# Substitutions in a minibinder against FabZ

The target was the bacterial 3-hydroxyacyl-[acyl-carrier-protein] dehydratase FabZ.

Target sequence: MTEGSPIKFELVDINAILQTLPHRFPMLLIDRVINIRADYSGIGIKNVTFNEPAFQGHFPERPVYPGVMMIEAMAQTAGVIGIKSVEGTEKPRAVYFLTIDKCKFRKPVLPGDTIEYHMRSLGRRKTMWWFHGDAKVNGQVVAEADVGAMLTD

Starting binder sequence: SEEKMKELKRRLDELYEEAHELNRENEDDDEAFDLNKEVAEFQTKVENGEDVTYEEIEEFLEKAQKRLEEIKKRLAEEQ

Backbone model:
Amino acid sequence: MTEGSPIKFELVDINAILQTLPHRFPMLLIDRVINIRADYSGIGIKNVTFNEPAFQGHFPERPVYPGVMMIEAMAQTAGVIGIKSVEGTEKPRAVYFLTIDKCKFRKPVLPGDTIEYHMRSLGRRKTMWWFHGDAKVNGQVVAEADVGAMLTD
Amino acid sequence: SEEKMKELKRRLDELYEEAHELNRENEDDDEAFDLNKEVAEFQTKVENGEDVTYEEIEEFLEKAQKRLEEIKKRLAEEQ
Repeated sequence: MTEGSPIKFELVDINAILQTLPHRFPMLLIDRVINIRADYSGIGIKNVTFNEPAFQGHFPERPVYPGVMMIEAMAQTAGVIGIKSVEGTEKPRAVYFLTIDKCKFRKPVLPGDTIEYHMRSLGRRKTMWWFHGDAKVNGQVVAEADVGAMLTD
Repeated sequence: SEEKMKELKRRLDELYEEAHELNRENEDDDEAFDLNKEVAEFQTKVENGEDVTYEEIEEFLEKAQKRLEEIKKRLAEEQ
């Protein structure tokens, strides 16, 4: 952290994510985060594949990626952006949602899509933070939301 | 032109960094929080290419920059 400029990371790969977030399979929903300005913004990346657990039930005759999982992935992306010690050993034990606001699902996401979660901080108050997220596939917004969360031990 | 839009986006991003840093340094200040949120929301709208003219971006930048300076002055006086 510098007083006038955010610390930048071009890539936080899956190994670094595992050291940053407590989430694991089947609830770790991002593959990497790129273009991070720590505590400001970044882009989470998810490659959607047919062999994921969600498609067993969502839906057996018509696979479509669940919209609510995209909202969870936005929060995970925001968590990586907000946690400044990417290589640190002190990760939170849990992340609790406070709010999900202004949520819209605009286009279905299918197996084979790559989702970009474009996250930007809306602000912080002590242990609470809010981010705006746009989920994009091929440059088009497929979902959006404002997510607020609290880090806990 | 594309060059003008790129310059306006750069200025907006600089404003965002300033507004966000002000919020981070003053987490209990409602005006700093609100300004940061408004700048972030506007920047997102511009980046997504929806219904914003060059004139609207310039007007936003001018008003938000003025508001940023007013908040900075108030916070400095409270120190």

All structures and binding outcomes described here were computed, and none was measured.

## E41->L/E47->D

The first variant, E41->L/E47->D, had stronger predicted binding than the starting design and became the running best. On the binder's second helix, E41 had formed a salt bridge with target K102 but lay near the like-charged D146. Leucine instead packed against target L122 and H132, while binder D47 preserved the salt bridge to target R120. Exchanging repulsion for nonpolar packing plausibly helped, although the substitutions were not tested separately.

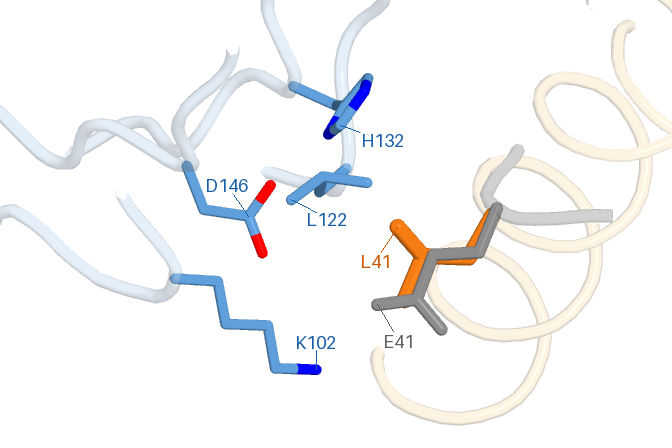
E41->L with target K102, L122, H132 and D146, showing the old side chain in gray, the new in orange and target residues in blue. The close-ups each come from a single predicted structure, whose polar contacts are dashed; the description keeps to bonds found in a majority of the models.

## Y16->M/D47->E

With Y16->M/D47->E, predicted binding was much weaker. Y16, on the binder's first helix, had hydrogen-bonded to the backbone of target Y40 and S121 and rested against Y40 and R120. Methionine, lacking the ring and hydroxyl, kept only the Y40 packing. The restored E47 scarcely reached target R120, so either loss could have mattered.

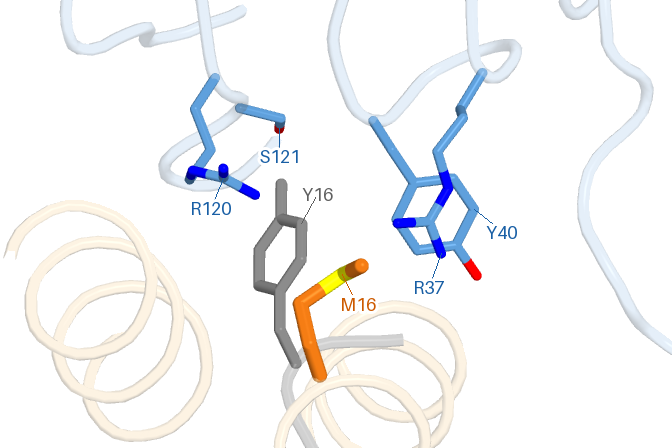
Y16->M with target R37, Y40, R120 and S121.

## A40->K/Q43->D

A40->K/Q43->D weakened predicted binding sharply. Both second-helix residues had lain against target R120, with Q43 also hydrogen-bonding to it. The variant could not be placed reliably on the target, leaving its contacts unknown. A long, positive lysine may have been hard to accommodate beside that arginine.

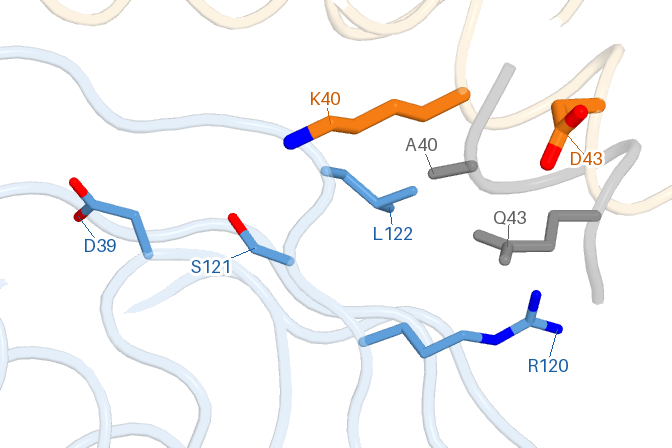
A40->K/Q43->D with target D39, R120, S121 and L122.

## H20->W/L41->Q

The variant H20->W/L41->Q was predicted to bind more weakly than the running best. In the first helix, tryptophan kept histidine's hydrogen bond to the backbone of target D39 and its packing with Y40, but lost the bond to the D39 side chain. Binder Q41 only grazed the target, giving up leucine's packing against L122 and H132.

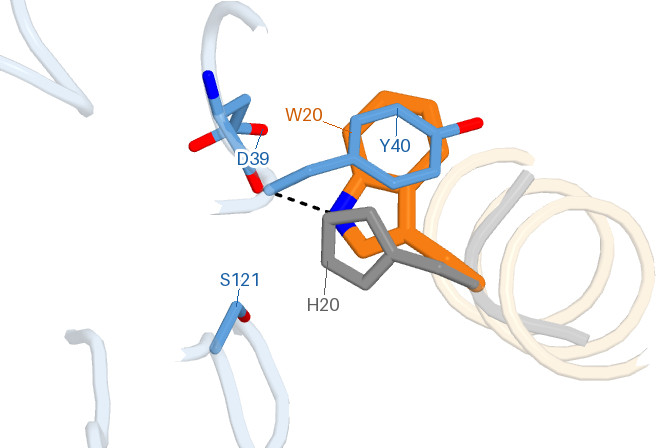
H20->W beside target D39, Y40 and S121.

## D13->E/R24->Q

Introducing D13->E/R24->Q into the first helix gave weaker predicted binding. Binder E13 retained the salt bridge to target R37, whereas Q24 replaced a salt bridge to target D39 with a hydrogen bond. Elsewhere, binder E21 lost its bond to target Y40, and binder E27 its packing with target R125. These small losses may have added up.

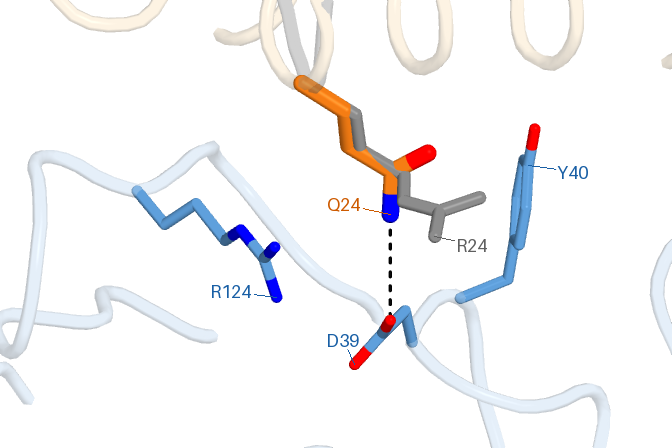
R24->Q with target D39, Y40 and R124.

## R24->Y/E27->Q

R24->Y/E27->Q strengthened predicted binding, and both substitutions were carried forward. Binder R24 had paired with target D39 while sitting near the positive R124; tyrosine packed against both, presumably relieving repulsion. In the binder's loop, Q27 exchanged a salt bridge with target R124 for packing and kept the hydrogen bonds to R125 and K126. Binder K37 also gained a backbone-to-backbone hydrogen bond with target L122.

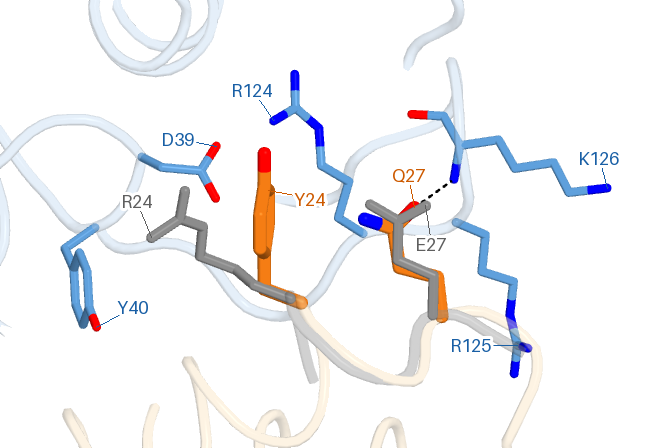
R24->Y/E27->Q with target D39, R124, R125 and K126.

## Y16->R/N36->A

For Y16->R/N36->A, predicted binding was far weaker than for the new running best. Arginine reproduced tyrosine's hydrogen bonds and packing but brought a positive charge close to target R120. On the second helix, alanine removed the hydrogen bond from binder N36 to the backbone of target L122. Both the repulsion and the missing bond were plausible costs.

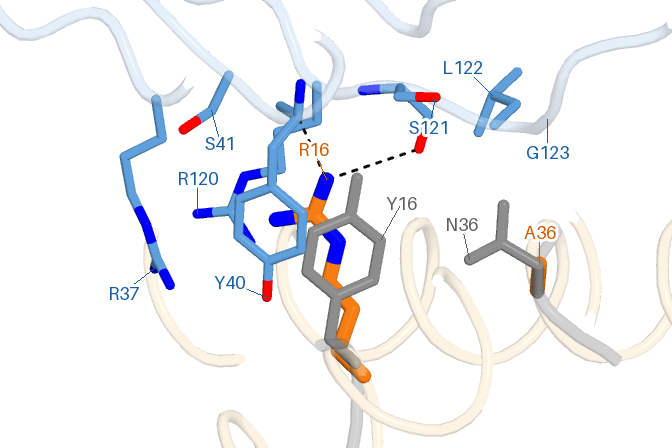
Y16->R/N36->A with target Y40, R120, S121 and L122.

## Y16->R/N36->L

The pairing Y16->R/N36->L also left predicted binding much weaker. Binder L36 packed against target L122 but could not replace asparagine's hydrogen bond. Binder R16 again approached target R120, now without the bond to S121, and binder D13 lost its salt bridge to target R37. The added packing apparently could not compensate.

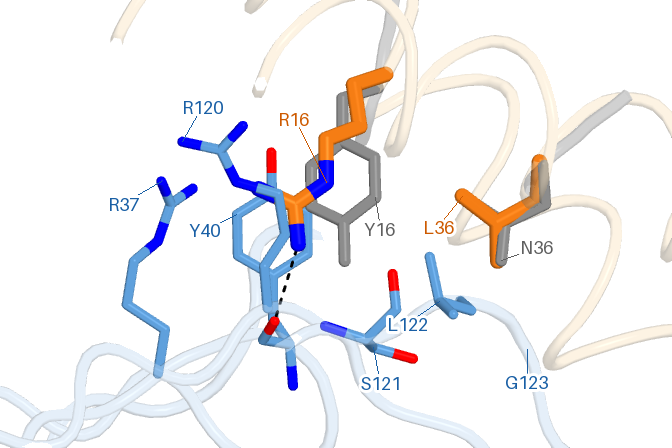
Y16->R/N36->L with target R37, Y40, R120, S121 and L122.

## Y16->F/L41->E

After Y16->F/L41->E, predicted binding weakened greatly. Phenylalanine preserved packing against target Y40 and R120 but, having no hydroxyl, lost the backbone hydrogen bonds. Binder E41 regained its salt bridge to target K102, at the price of nearness to D146 and the loss of leucine's packing. The hydroxyl's contribution could not be separated from this reversal.

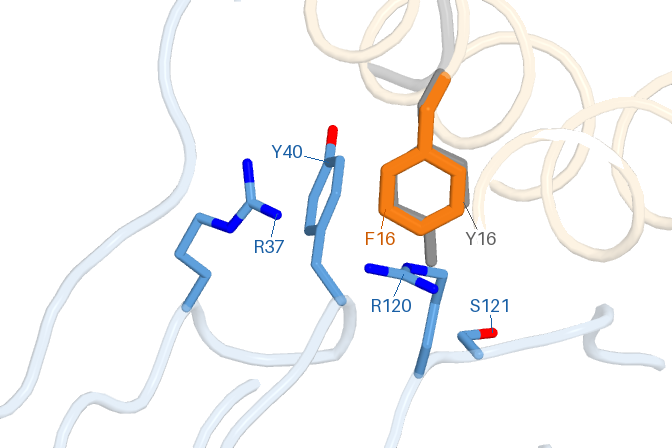
Y16->F beside target R37, Y40, R120 and S121.

## E17->Q/T44->F

E17->Q/T44->F produced markedly weaker predicted binding. On the first helix, Q17 still touched target Y40 but lost glutamate's salt bridge to R37 and packing with P6. On the second, F44 lay against target H118, R120, H132 and D134 but lacked threonine's hydrogen bond to R120. A bulky ring may have suited this polar patch poorly.

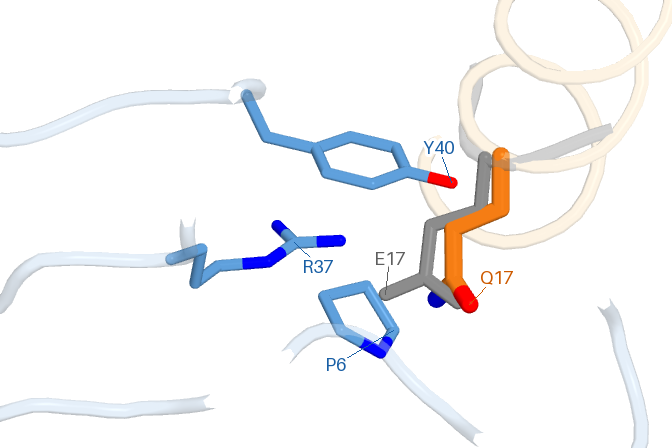
E17->Q with target P6, R37 and Y40.

## E17->R/L41->H

With E17->R/L41->H, predicted binding was essentially unchanged, and the running best was retained. Binder R17 turned the salt bridge with target R37 into a like-charge encounter. Binder H41 kept the packing against target L122 and H132 and added a hydrogen bond to D146. Either the effects offset each other, or the lost salt bridge mattered little, which would implicate F44 in the preceding variant.

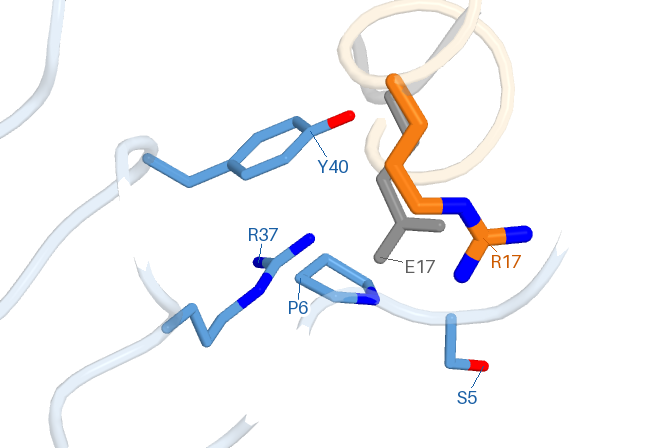
E17->R with target S5, P6, R37 and Y40.

## E21->N/K37->M

E21->N/K37->M made predicted binding weaker. On the first helix, N21 gained a hydrogen bond to target Y40, while binder E17 lost its backbone bond to that residue. On the second, M37 kept lysine's contacts with target L122. The contacts did not clearly explain the result.

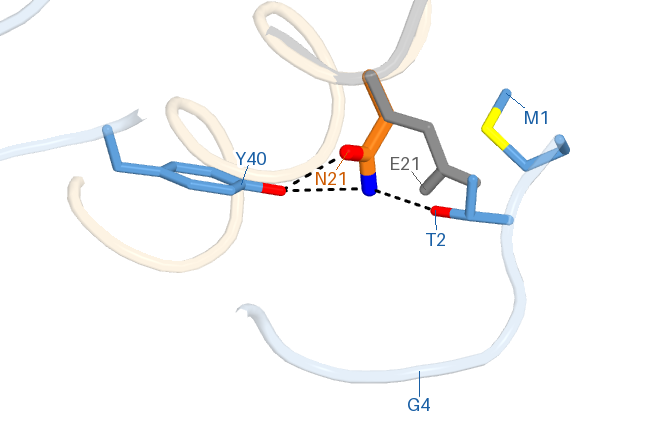
E21->N near target M1, T2, G4 and Y40.

## D13->F/Y16->R

The variant D13->F/Y16->R was predicted to bind far more weakly. Binder F13 lay against the target's N-terminal residues, M1 to G4, and the salt bridges from binder positions 13 and 17 to target R37 both disappeared. Binder R16 once more sat near target R120. Every variant carrying R16 fared poorly, suggesting a charge mismatch, though none isolated it.

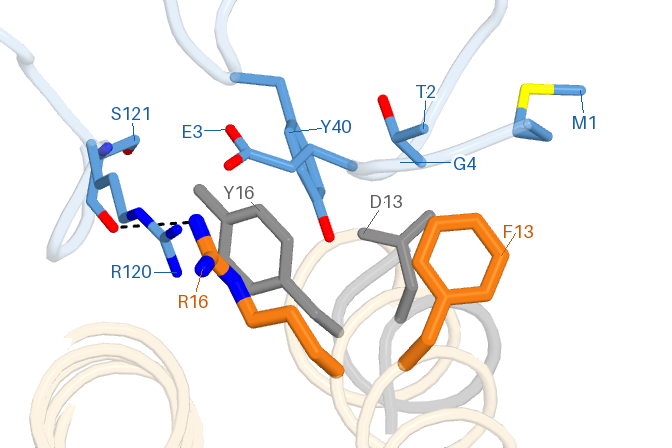
D13->F/Y16->R with target M1 to G4, Y40, R120 and S121.

## H20->S/T44->Q

H20->S/T44->Q led to much weaker predicted binding. The short S20 lost all of histidine's contacts with target D39. Binder Q44 hydrogen-bonded to target R120 and D134, and binder Y24 gained bonds of its own, but binder K37 lost its backbone bond to target L122. Losing H20, or lengthening residue 44, seemingly outweighed the gains.

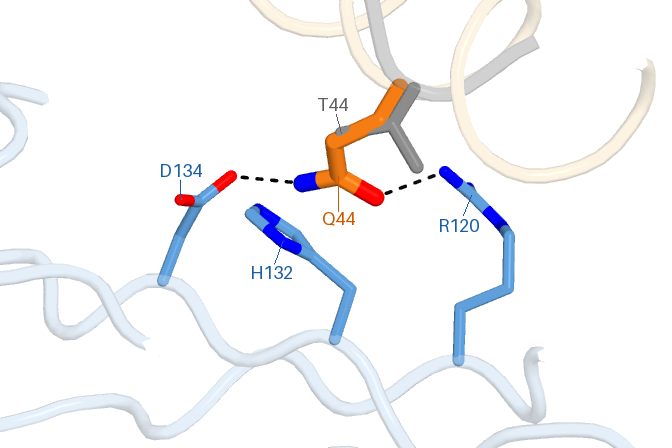
T44->Q with target R120, H132 and D134.

## E21->L/T44->S

With E21->L/T44->S, predicted binding was stronger, and this variant became the running best. Binder E21 had only brushed the target, whereas leucine settled against G4. Binder S44 packed against target R120 and shifted its hydrogen bonding to H132 and D134. A small hydroxyl side chain appeared to suit this patch, although the gain could have come from either substitution.

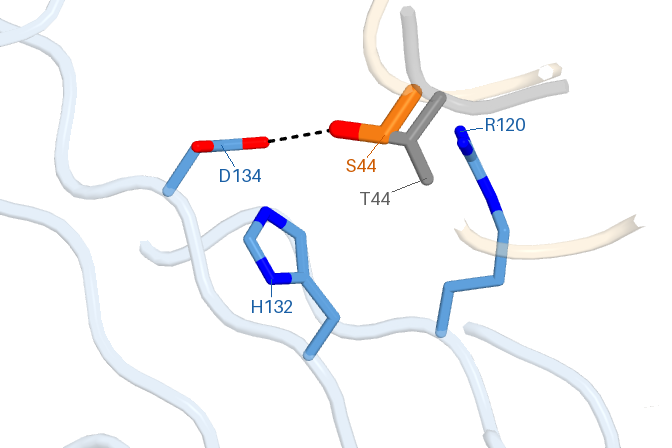
T44->S with target R120, H132 and D134.

## D13->E/Y24->V

D13->E/Y24->V weakened predicted binding substantially. Binder E13 formed salt bridges with both target R37 and R120, but the smaller V24 touched only R124 and no longer reached D39. Binder L21, Q27 and S44 also lost contacts with target G4, R124 and H132, respectively, suggesting a broader loosening of the interface.

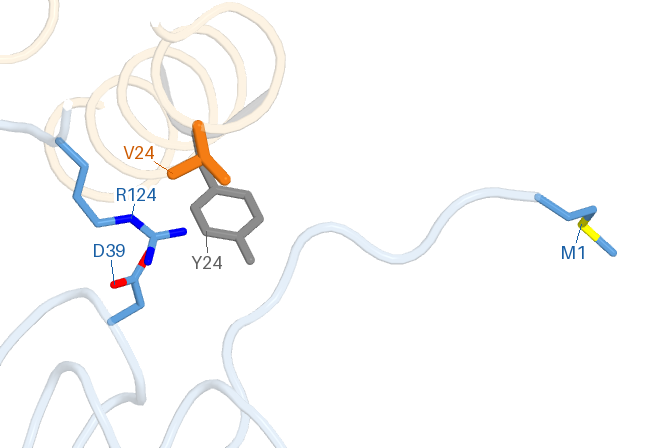
Y24->V with target M1, D39 and R124.

## The resulting design

The best design overall carried E21->L/R24->Y/E27->Q/E41->L/T44->S/E47->D. Its interface was modelled with confidence, and its predicted binding was much stronger than that of the starting design.

Final binder sequence: SEEKMKELKRRLDELYEEAHLLNYENQDDDEAFDLNKEVALFQSKVDNGEDVTYEEIEEFLEKAQKRLEEIKKRLAEEQ

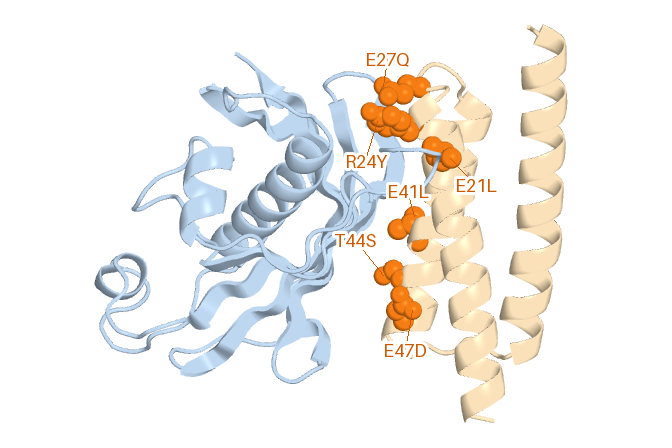
The final complex, with the target in pale blue, the binder in pale orange and side chains differing from the start as orange spheres.

## What the predictions favored

Because substitutions came in pairs, preferences at single positions remained inferences. On the binder's first helix, the predictions favored Y16 for bonding to the backbone of target Y40 and S121, H20 for bonding to target D39, and a large, neutral Y24 spanning target D39 and R124. The short acid D13 faced target R37, as did the apparently more replaceable E17, and nonpolar L21 met target G4. In the loop, neutral Q27 followed target R124 to K126.

On the second helix, they favored N36 for bonding to the backbone of target L122, leucine or possibly histidine at 41 against target L122 and H132, and a small, polar S44. Small A40, polar Q43 and acidic D47 surrounded target R120. Binder N23, D30, F33 and N48 also made contacts but were never varied.

The predictions argued against positive charge near target R120, bulk at binder positions 40 and 44, glutamate near target D146, and giving up hydrogen bonds to the target's backbone for extra packing.